The binder covers a largely hydrophobic surface on a DUF192 domain-containing protein from Chloroflexota. This surface runs from a helix across neighboring loops, with aromatic and aliphatic side chains interspersed with charged ones.

Target sequence: MHIYNRTRQTTLATAARRAQSYKTRLLGLMFQNHLPEGEALLLEPESSIHTFFMRFPIDVLYLDKSYSVLRADPAMPPNRIGPLVTRGCHAVLELPPGTIAATQTEVGDQLSLVSEA

Starting minibinder: GFEELKDAFEEMLDKLGKSSIKKDVKEIEKLSKEYKKAKSKKDKEKLEEEAKGVFLKIIDKLFKDDKIEYSDADLILIKVFFGALWAKFLDLN

In silico complex, binder last:
Amino acid sequence: MHIYNRTRQTTLATAARRAQSYKTRLLGLMFQNHLPEGEALLLEPESSIHTFFMRFPIDVLYLDKSYSVLRADPAMPPNRIGPLVTRGCHAVLELPPGTIAATQTEVGDQLSLVSEA
Amino acid sequence: GFEELKDAFEEMLDKLGKSSIKKDVKEIEKLSKEYKKAKSKKDKEKLEEEAKGVFLKIIDKLFKDDKIEYSDADLILIKVFFGALWAKFLDLN
Repeated sequence: MHIYNRTRQTTLATAARRAQSYKTRLLGLMFQNHLPEGEALLLEPESSIHTFFMRFPIDVLYLDKSYSVLRADPAMPPNRIGPLVTRGCHAVLELPPGTIAATQTEVGDQLSLVSEA
Repeated sequence: GFEELKDAFEEMLDKLGKSSIKKDVKEIEKLSKEYKKAKSKKDKEKLEEEAKGVFLKIIDKLFKDDKIEYSDADLILIKVFFGALWAKFLDLN
């Protein structure tokens, strides 16, 4: 799955995965050593995240039902809990650190998700 | 605090008929005591891997029954408690 920032005309991910079960949403990126550039994890439905058990920082985007950016947390460190409430949040996108800056992504930007298969 | 979160989590377990998970929480607390005593990086890493295994067991027990519908509040409580328990294990506070 590809994820594009339509507002900035940049690419956030070329190999994004979706987590939709209770188990996969809770697991997230737990116990992984890194998240490769071009990869991403989209947690949907989801309103908050944690970085417990992670070994690396991540960039985090909080998205509404239309995949507009409600909040952007660059380089969120391991062993933290994100905001418990982000009003209107439907999905959370976890990205390699530095992706928000590299794609110039800001609050209010519109994203699009495109399946390749 | 932590004891309030643990009490809320265990009340949720009782309501869901998942009281057996309380033993797994106690196992993590036992491993935490061993972790604090461990002197070498290798011993600490081994205890971390053991604790991660117990957390994975808890996750499996919570979500293997597809008949259970978790509220948003329950899912938040699970996340917050797991984080607090892991932070306590690592002695971060």

The binder meets it mainly through helices 3 and 4 and the loop between them. All structures and effects on binding are computed, and none has been tested experimentally. Each design is compared with the parent sequence, the best so far. Residues belong to the binder unless marked as the target's.

## Design 1

L56I, D60E and F63G alter helix 3, and E69L the following loop. L56 packs against target F31, D60 pairs with target K23, F63 rests on target Y22, K23 and L26, and E69 grazes target Y22. When introduced into this binder, the set is predicted to impair binding severely. No reliable pose emerges. Glycine removes a large packing surface and favors helices poorly, a plausible but unisolated cause.

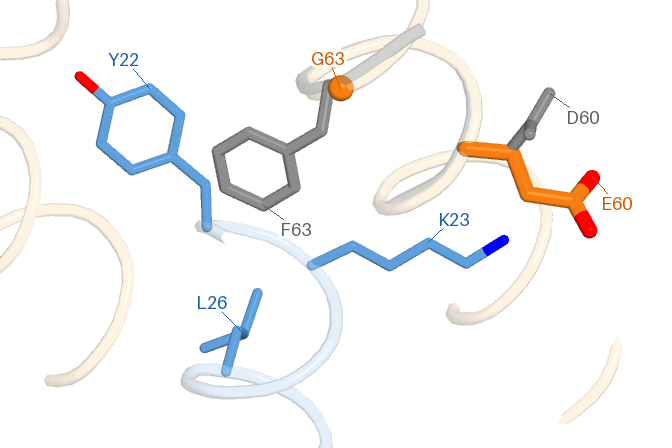
F63G and D60E, laid onto the parent's pose near target Y22, K23 and L26, with old side chains gray, new ones orange and target residues blue. Throughout, dashed lines are the polar contacts of just the one model drawn; the text goes by what most predictions agree on, which may be fewer bonds.

## Design 2

E69R reverses the charge of the loop residue grazing target Y22. Compared with the parent sequence, it is predicted to preserve affinity. Arginine also only brushes the tyrosine, so charge here seems unimportant. The parent stays.

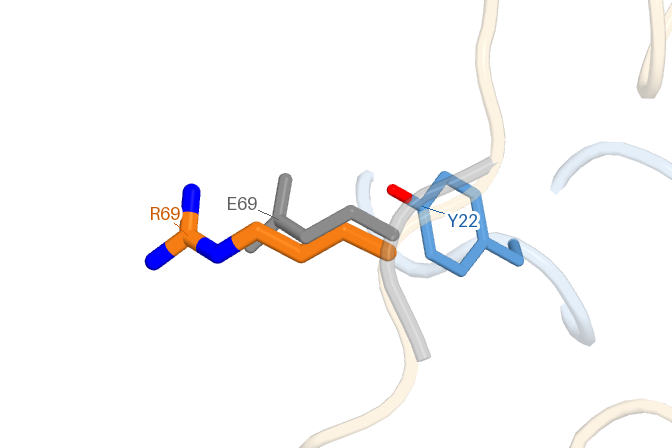
E69R beside target Y22.

## Design 3

E49R, L56F, K79E and L92F come together. E49 brushes target R55, L56 contacts target F31, and L92 has no steady partner. On helix 4, K79 pairs with target E46 and hydrogen-bonds to the backbone of target S48. Versus the parent sequence, this variant is probably a much weaker binder. Its placement is uncertain. K79E would set an acid against an acid, though the other replacements may contribute.

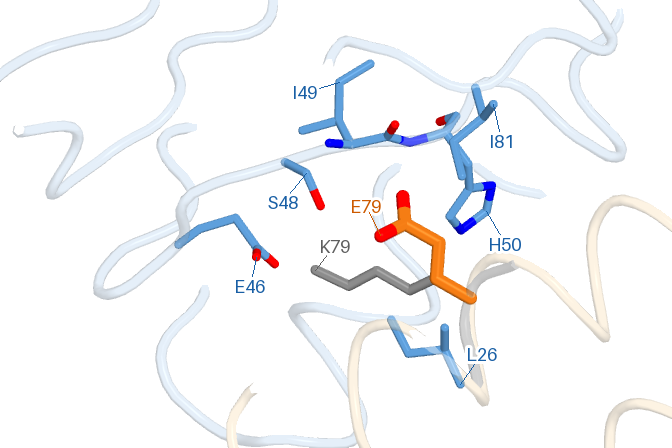
K79E, laid onto the parent's pose near target E46, S48 and H50.

## Design 4

The replacements are L56F, I59K, Y70V and W86Y. L56 touches target F31, and I59 target L26 and M30. Loop residue Y70 lies against target Y22 and makes a backbone hydrogen bond with it. W86, on helix 4, covers target F52 and F53 and hydrogen-bonds to target N79. The modeled interaction suffers greatly. No dependable complex forms, perhaps because lysine brings charge into a greasy patch while valine removes aromatic packing.

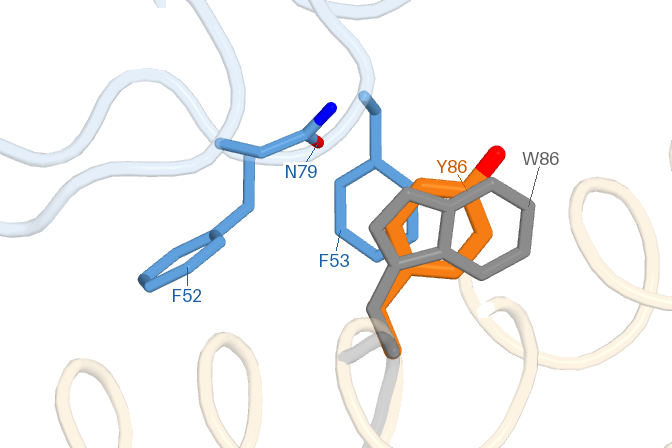
W86Y, laid onto the parent's pose near target F52, F53 and N79.

## Design 5

K52E and F55I change helix 3, Y70W the loop, and L75M helix 4. K52 touches target F31 but sits near the like charge of target R55. F55 contacts target F53, while Y70 and L75 contact target Y22. The combined change is predicted to help binding, and this becomes the parent sequence.

E52 keeps the packing and forms a salt bridge with target R55. I55 reaches both target F31 and F53, W70 and M75 retain their predecessors' contacts, and I59 gains target K23. Better packing or relieved repulsion could explain the gain, but this design cannot separate them.

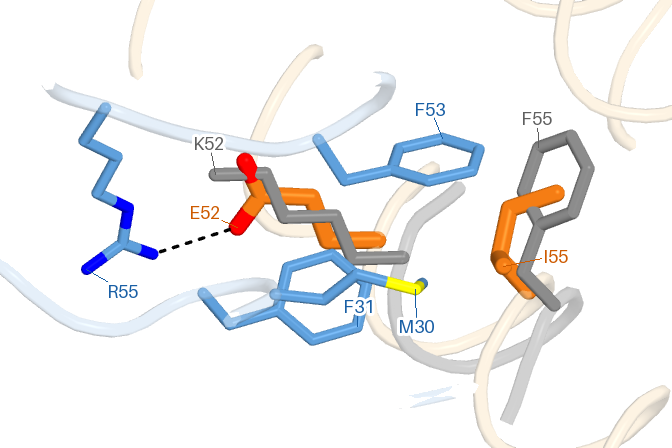
K52E and F55I near target F31, F53 and R55.

## Design 6

W86E replaces the tryptophan, which now touches target F53 and hydrogen-bonds to target N79. Predicted binding far surpasses that of the parent sequence, and the replacement is carried forward.

E86 packs along target F52, F53 and N79, keeps a hydrogen bond to the asparagine, and adds one to the backbone of target F53. L90 now meets target N79, and I59 trades target L27 for M30. A carboxylate can accept a hydrogen bond from a backbone NH, which tryptophan cannot, so this aromatic-looking site probably rewards a polar tip.

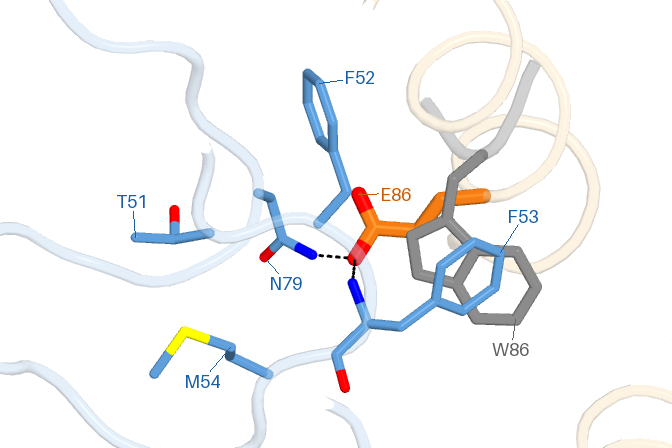
W86E among target F52, F53 and N79.

## Design 7

I55D, D60G and F63L fall in helix 3, and L85F in helix 4. I55 contacts target F31 and F53, D60 pairs with target K23, F63 covers target Y22, K23 and L26, and L85 skims target F53. In this binder, the replacements are expected to impair binding severely. No trustworthy pose results. An acid between aromatic rings, a lost salt bridge and reduced packing are all possible causes.

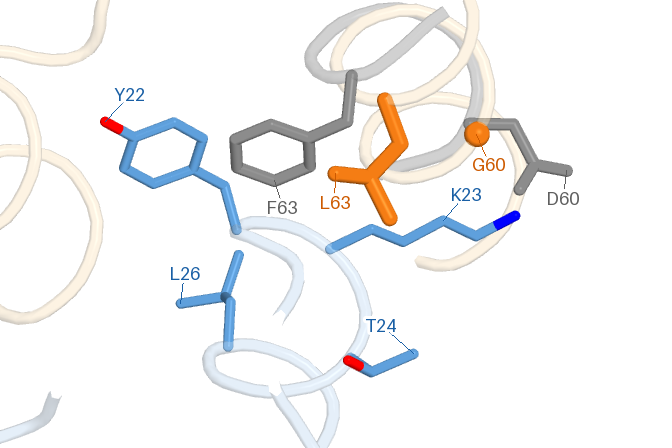
F63L and D60G, laid onto the parent's pose near target Y22, K23 and L26.

## Design 8

This design combines E69D, K79R, V80P and L90F. E69 and V80 lightly touch target Y22 and I81, respectively. K79 engages target E46, S48 and H50, and L90 rests on target N79. Compared with the parent sequence, the set is predicted to reduce affinity sharply.

R79 keeps the salt bridge but loses target S48 and H50 and approaches positively charged target R25. F90 shifts to target F53. Although S71 gains a backbone hydrogen bond to target Y22, W70 loses its own and M75 loses its packing there. Proline may distort helix 4, and arginine may fit poorly.

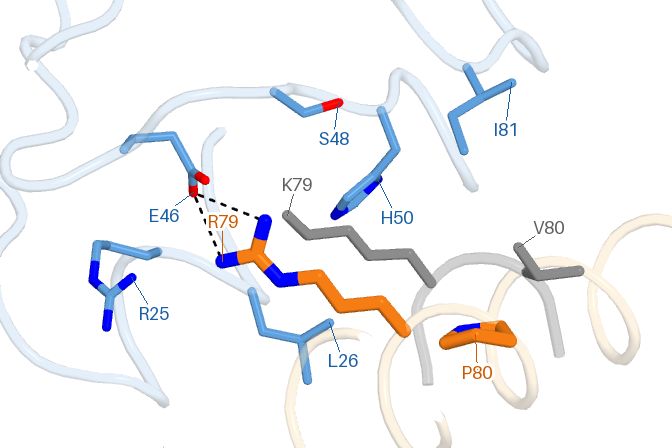
K79R and V80P near target R25, E46, S48, H50 and I81.

## Design 9

K67D changes a loop residue with no steady target contact. Versus the parent sequence, the variant is probably an equally good binder. Aspartate finds no partner either, and the parent stays.

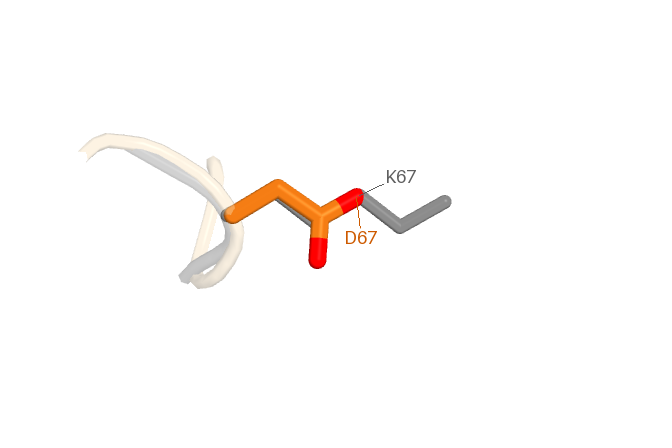
K67D, with no target residue close enough to draw.

## Design 10

E52Y, F63L, M75F and E86G span the interface. E52 engages target F31 and R55, F63 target Y22, K23 and L26, M75 target Y22, and E86 target F52, F53 and N79. The computed interaction suffers badly.

Y52 loses the salt bridge, L63 loses target L26, and G86 makes none of glutamate's hydrogen bonds. F75 spreads onto target R25 and L26, and A87 reaches target F52, evidently without compensating. Given design 6, losing E86 is a likely contributor.

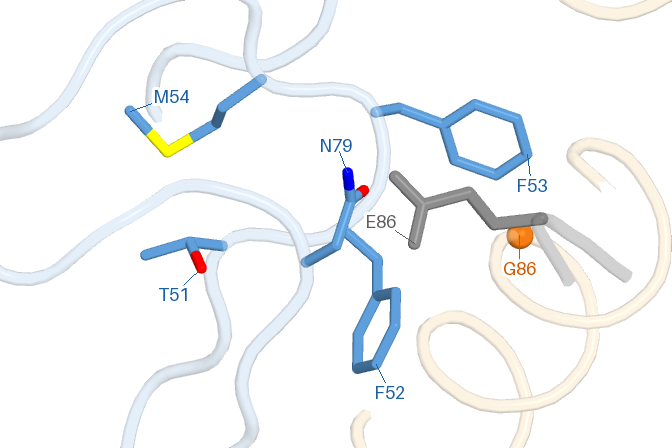
E86G near target F52, F53 and N79.

## Design 11

E3K reverses a charge on helix 1 that has no lasting target contact. The change is predicted to be neutral for binding. Lysine likewise stays clear of the target, and the parent is retained.

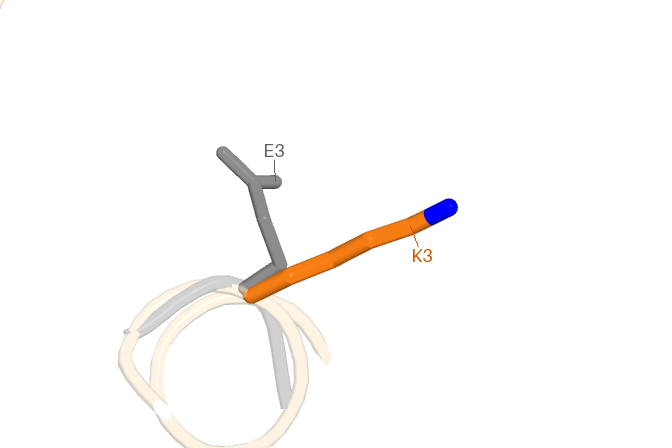
E3K, with no target residue in range.

## Design 12

The replacements are I59K, W70V, F82W and L90H. I59 touches target K23 and M30, W70 target Y22, F82 on helix 4 target L26 and M30, and L90 target N79. Modeled binding trails far behind that of the parent sequence. The pose is unresolved. As in design 4, lysine at 59 accompanies valine at 70, casting suspicion on both without isolating either.

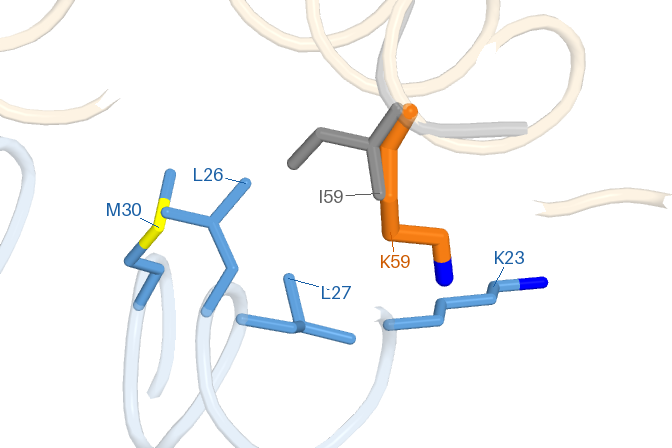
I59K, laid onto the parent's pose near target K23, L26, L27 and M30.

## Design 13

L85M changes the helix 4 residue skimming target F53. In this binder, it has essentially no predicted effect on binding. Methionine remains peripheral, which may explain the tolerance, although F82 gains contact with target F53. The parent stays.

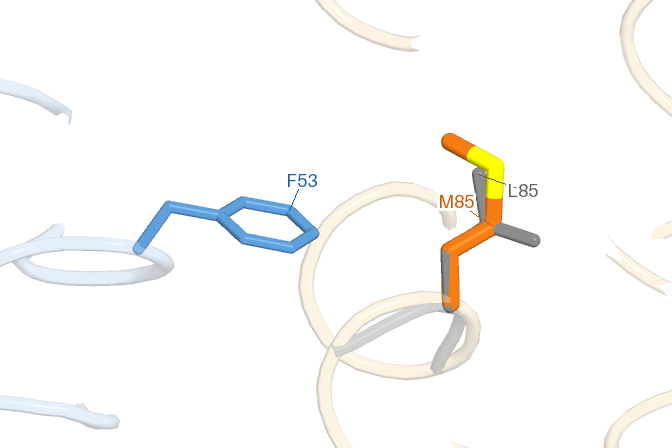
L85M beside target F53.

## Design 14

E52K restores the starting lysine where glutamate touches target F31 and pairs with target R55. Compared with the parent sequence, it is predicted to preserve affinity, and E52 stays. Lysine keeps the packing, while the salt bridge and the L90 contact with target N79 disappear. The bridge thus seems dispensable here, suggesting that design 5 owes more to its other replacements.

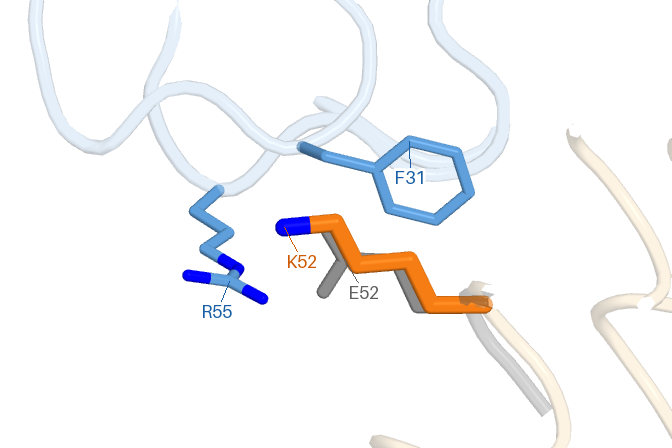
E52K near target F31 and R55.

## Design 15

E86R replaces the glutamate that packs along target F52, F53 and N79 and hydrogen-bonds to the latter pair. Versus the parent sequence, this variant is probably the weaker binder. Arginine still touches target F53 and hydrogen-bonds to target N79, but loses target F52 and the backbone hydrogen bond, and L90 leaves target N79. Like tryptophan, arginine donates hydrogen bonds, supporting the inference that an acceptor matters here.

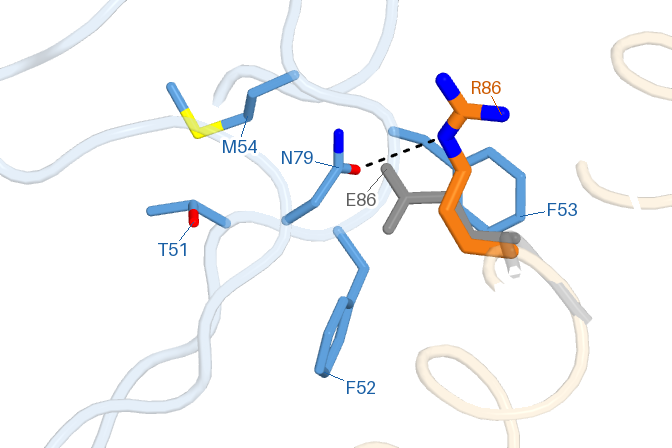
E86R near target F52, F53 and N79.

## Design 16

E52Y, I55F, D60W and L90S come together. E52 contacts target F31 and R55, I55 target F31 and F53, D60 target K23, and L90 target N79. The predicted interaction suffers heavily. No credible pose is found. The added rings may crowd helix 3 against the target while removing its salt bridges, but no single cause is established.

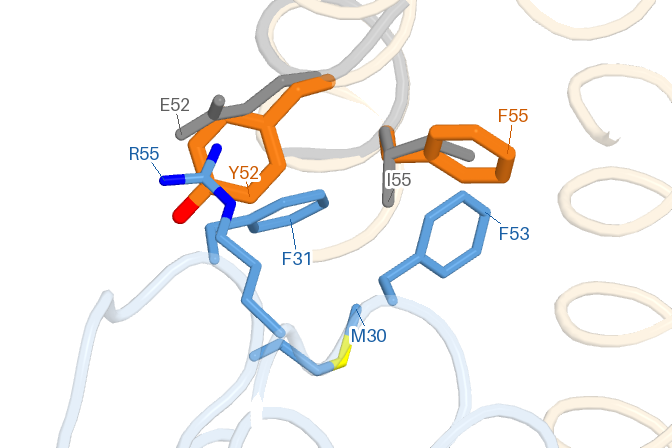
E52Y and I55F, laid onto the parent's pose near target F31, F53 and R55.

## Design 17

S20E adds a charge on helix 2, where serine has no steady target contact. The change is expected to be neutral for binding. Glutamate makes no lasting contact either, and the parent stands.

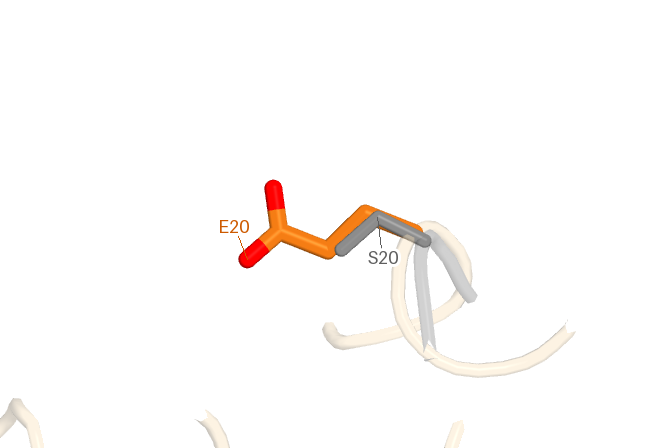
S20E, with no target residue near enough to show.

## Final design and target preferences

Design 6 is the best overall, carrying K52E, F55I, Y70W, L75M and W86E. Its modeled interface is confident, and its predicted binding is far better than the start's.

Final sequence: GFEELKDAFEEMLDKLGKSSIKKDVKEIEKLSKEYKKAKSKKDKEKLEEEAEGVILKIIDKLFKDDKIEWSDADMILIKVFFGALEAKFLDLN

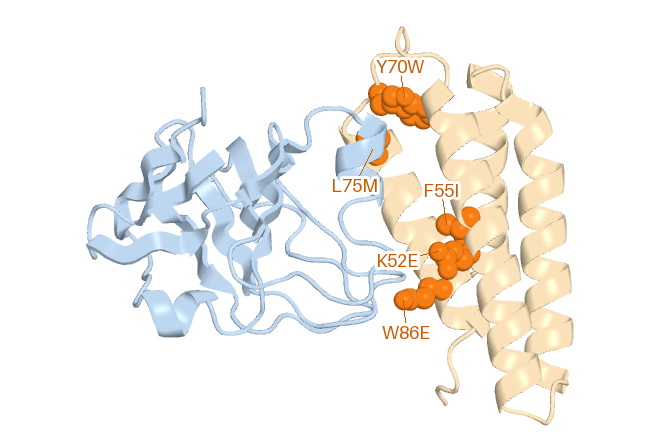
The final complex, with the target pale blue, the binder pale orange and side chains that differ from the start as orange spheres.

The predictions favor hydrophobic coverage with well-placed polar groups. I55 and L56 cover target F31, with I55 also reaching target F53. I59, F63, I78 and F82 together cover target K23, L26 and M30, while F63, W70 and M75 surround target Y22. The clearest preference is glutamate at 86, hydrogen-bonding to the target F53 backbone and target N79.

An acid at 60 complements target K23, and lysine at 79 suits target E46 and S48, though neither is tested alone. Position 52 accepts either charge, and positions 3, 20, 67, 69 and 85 tolerate the single replacements tried. The predictions disfavor tryptophan or arginine at 86. On evidence from combined replacements only, they also discourage charges at 55 or 59, smaller side chains at 63 or 70, and glycine or proline in the interface helices.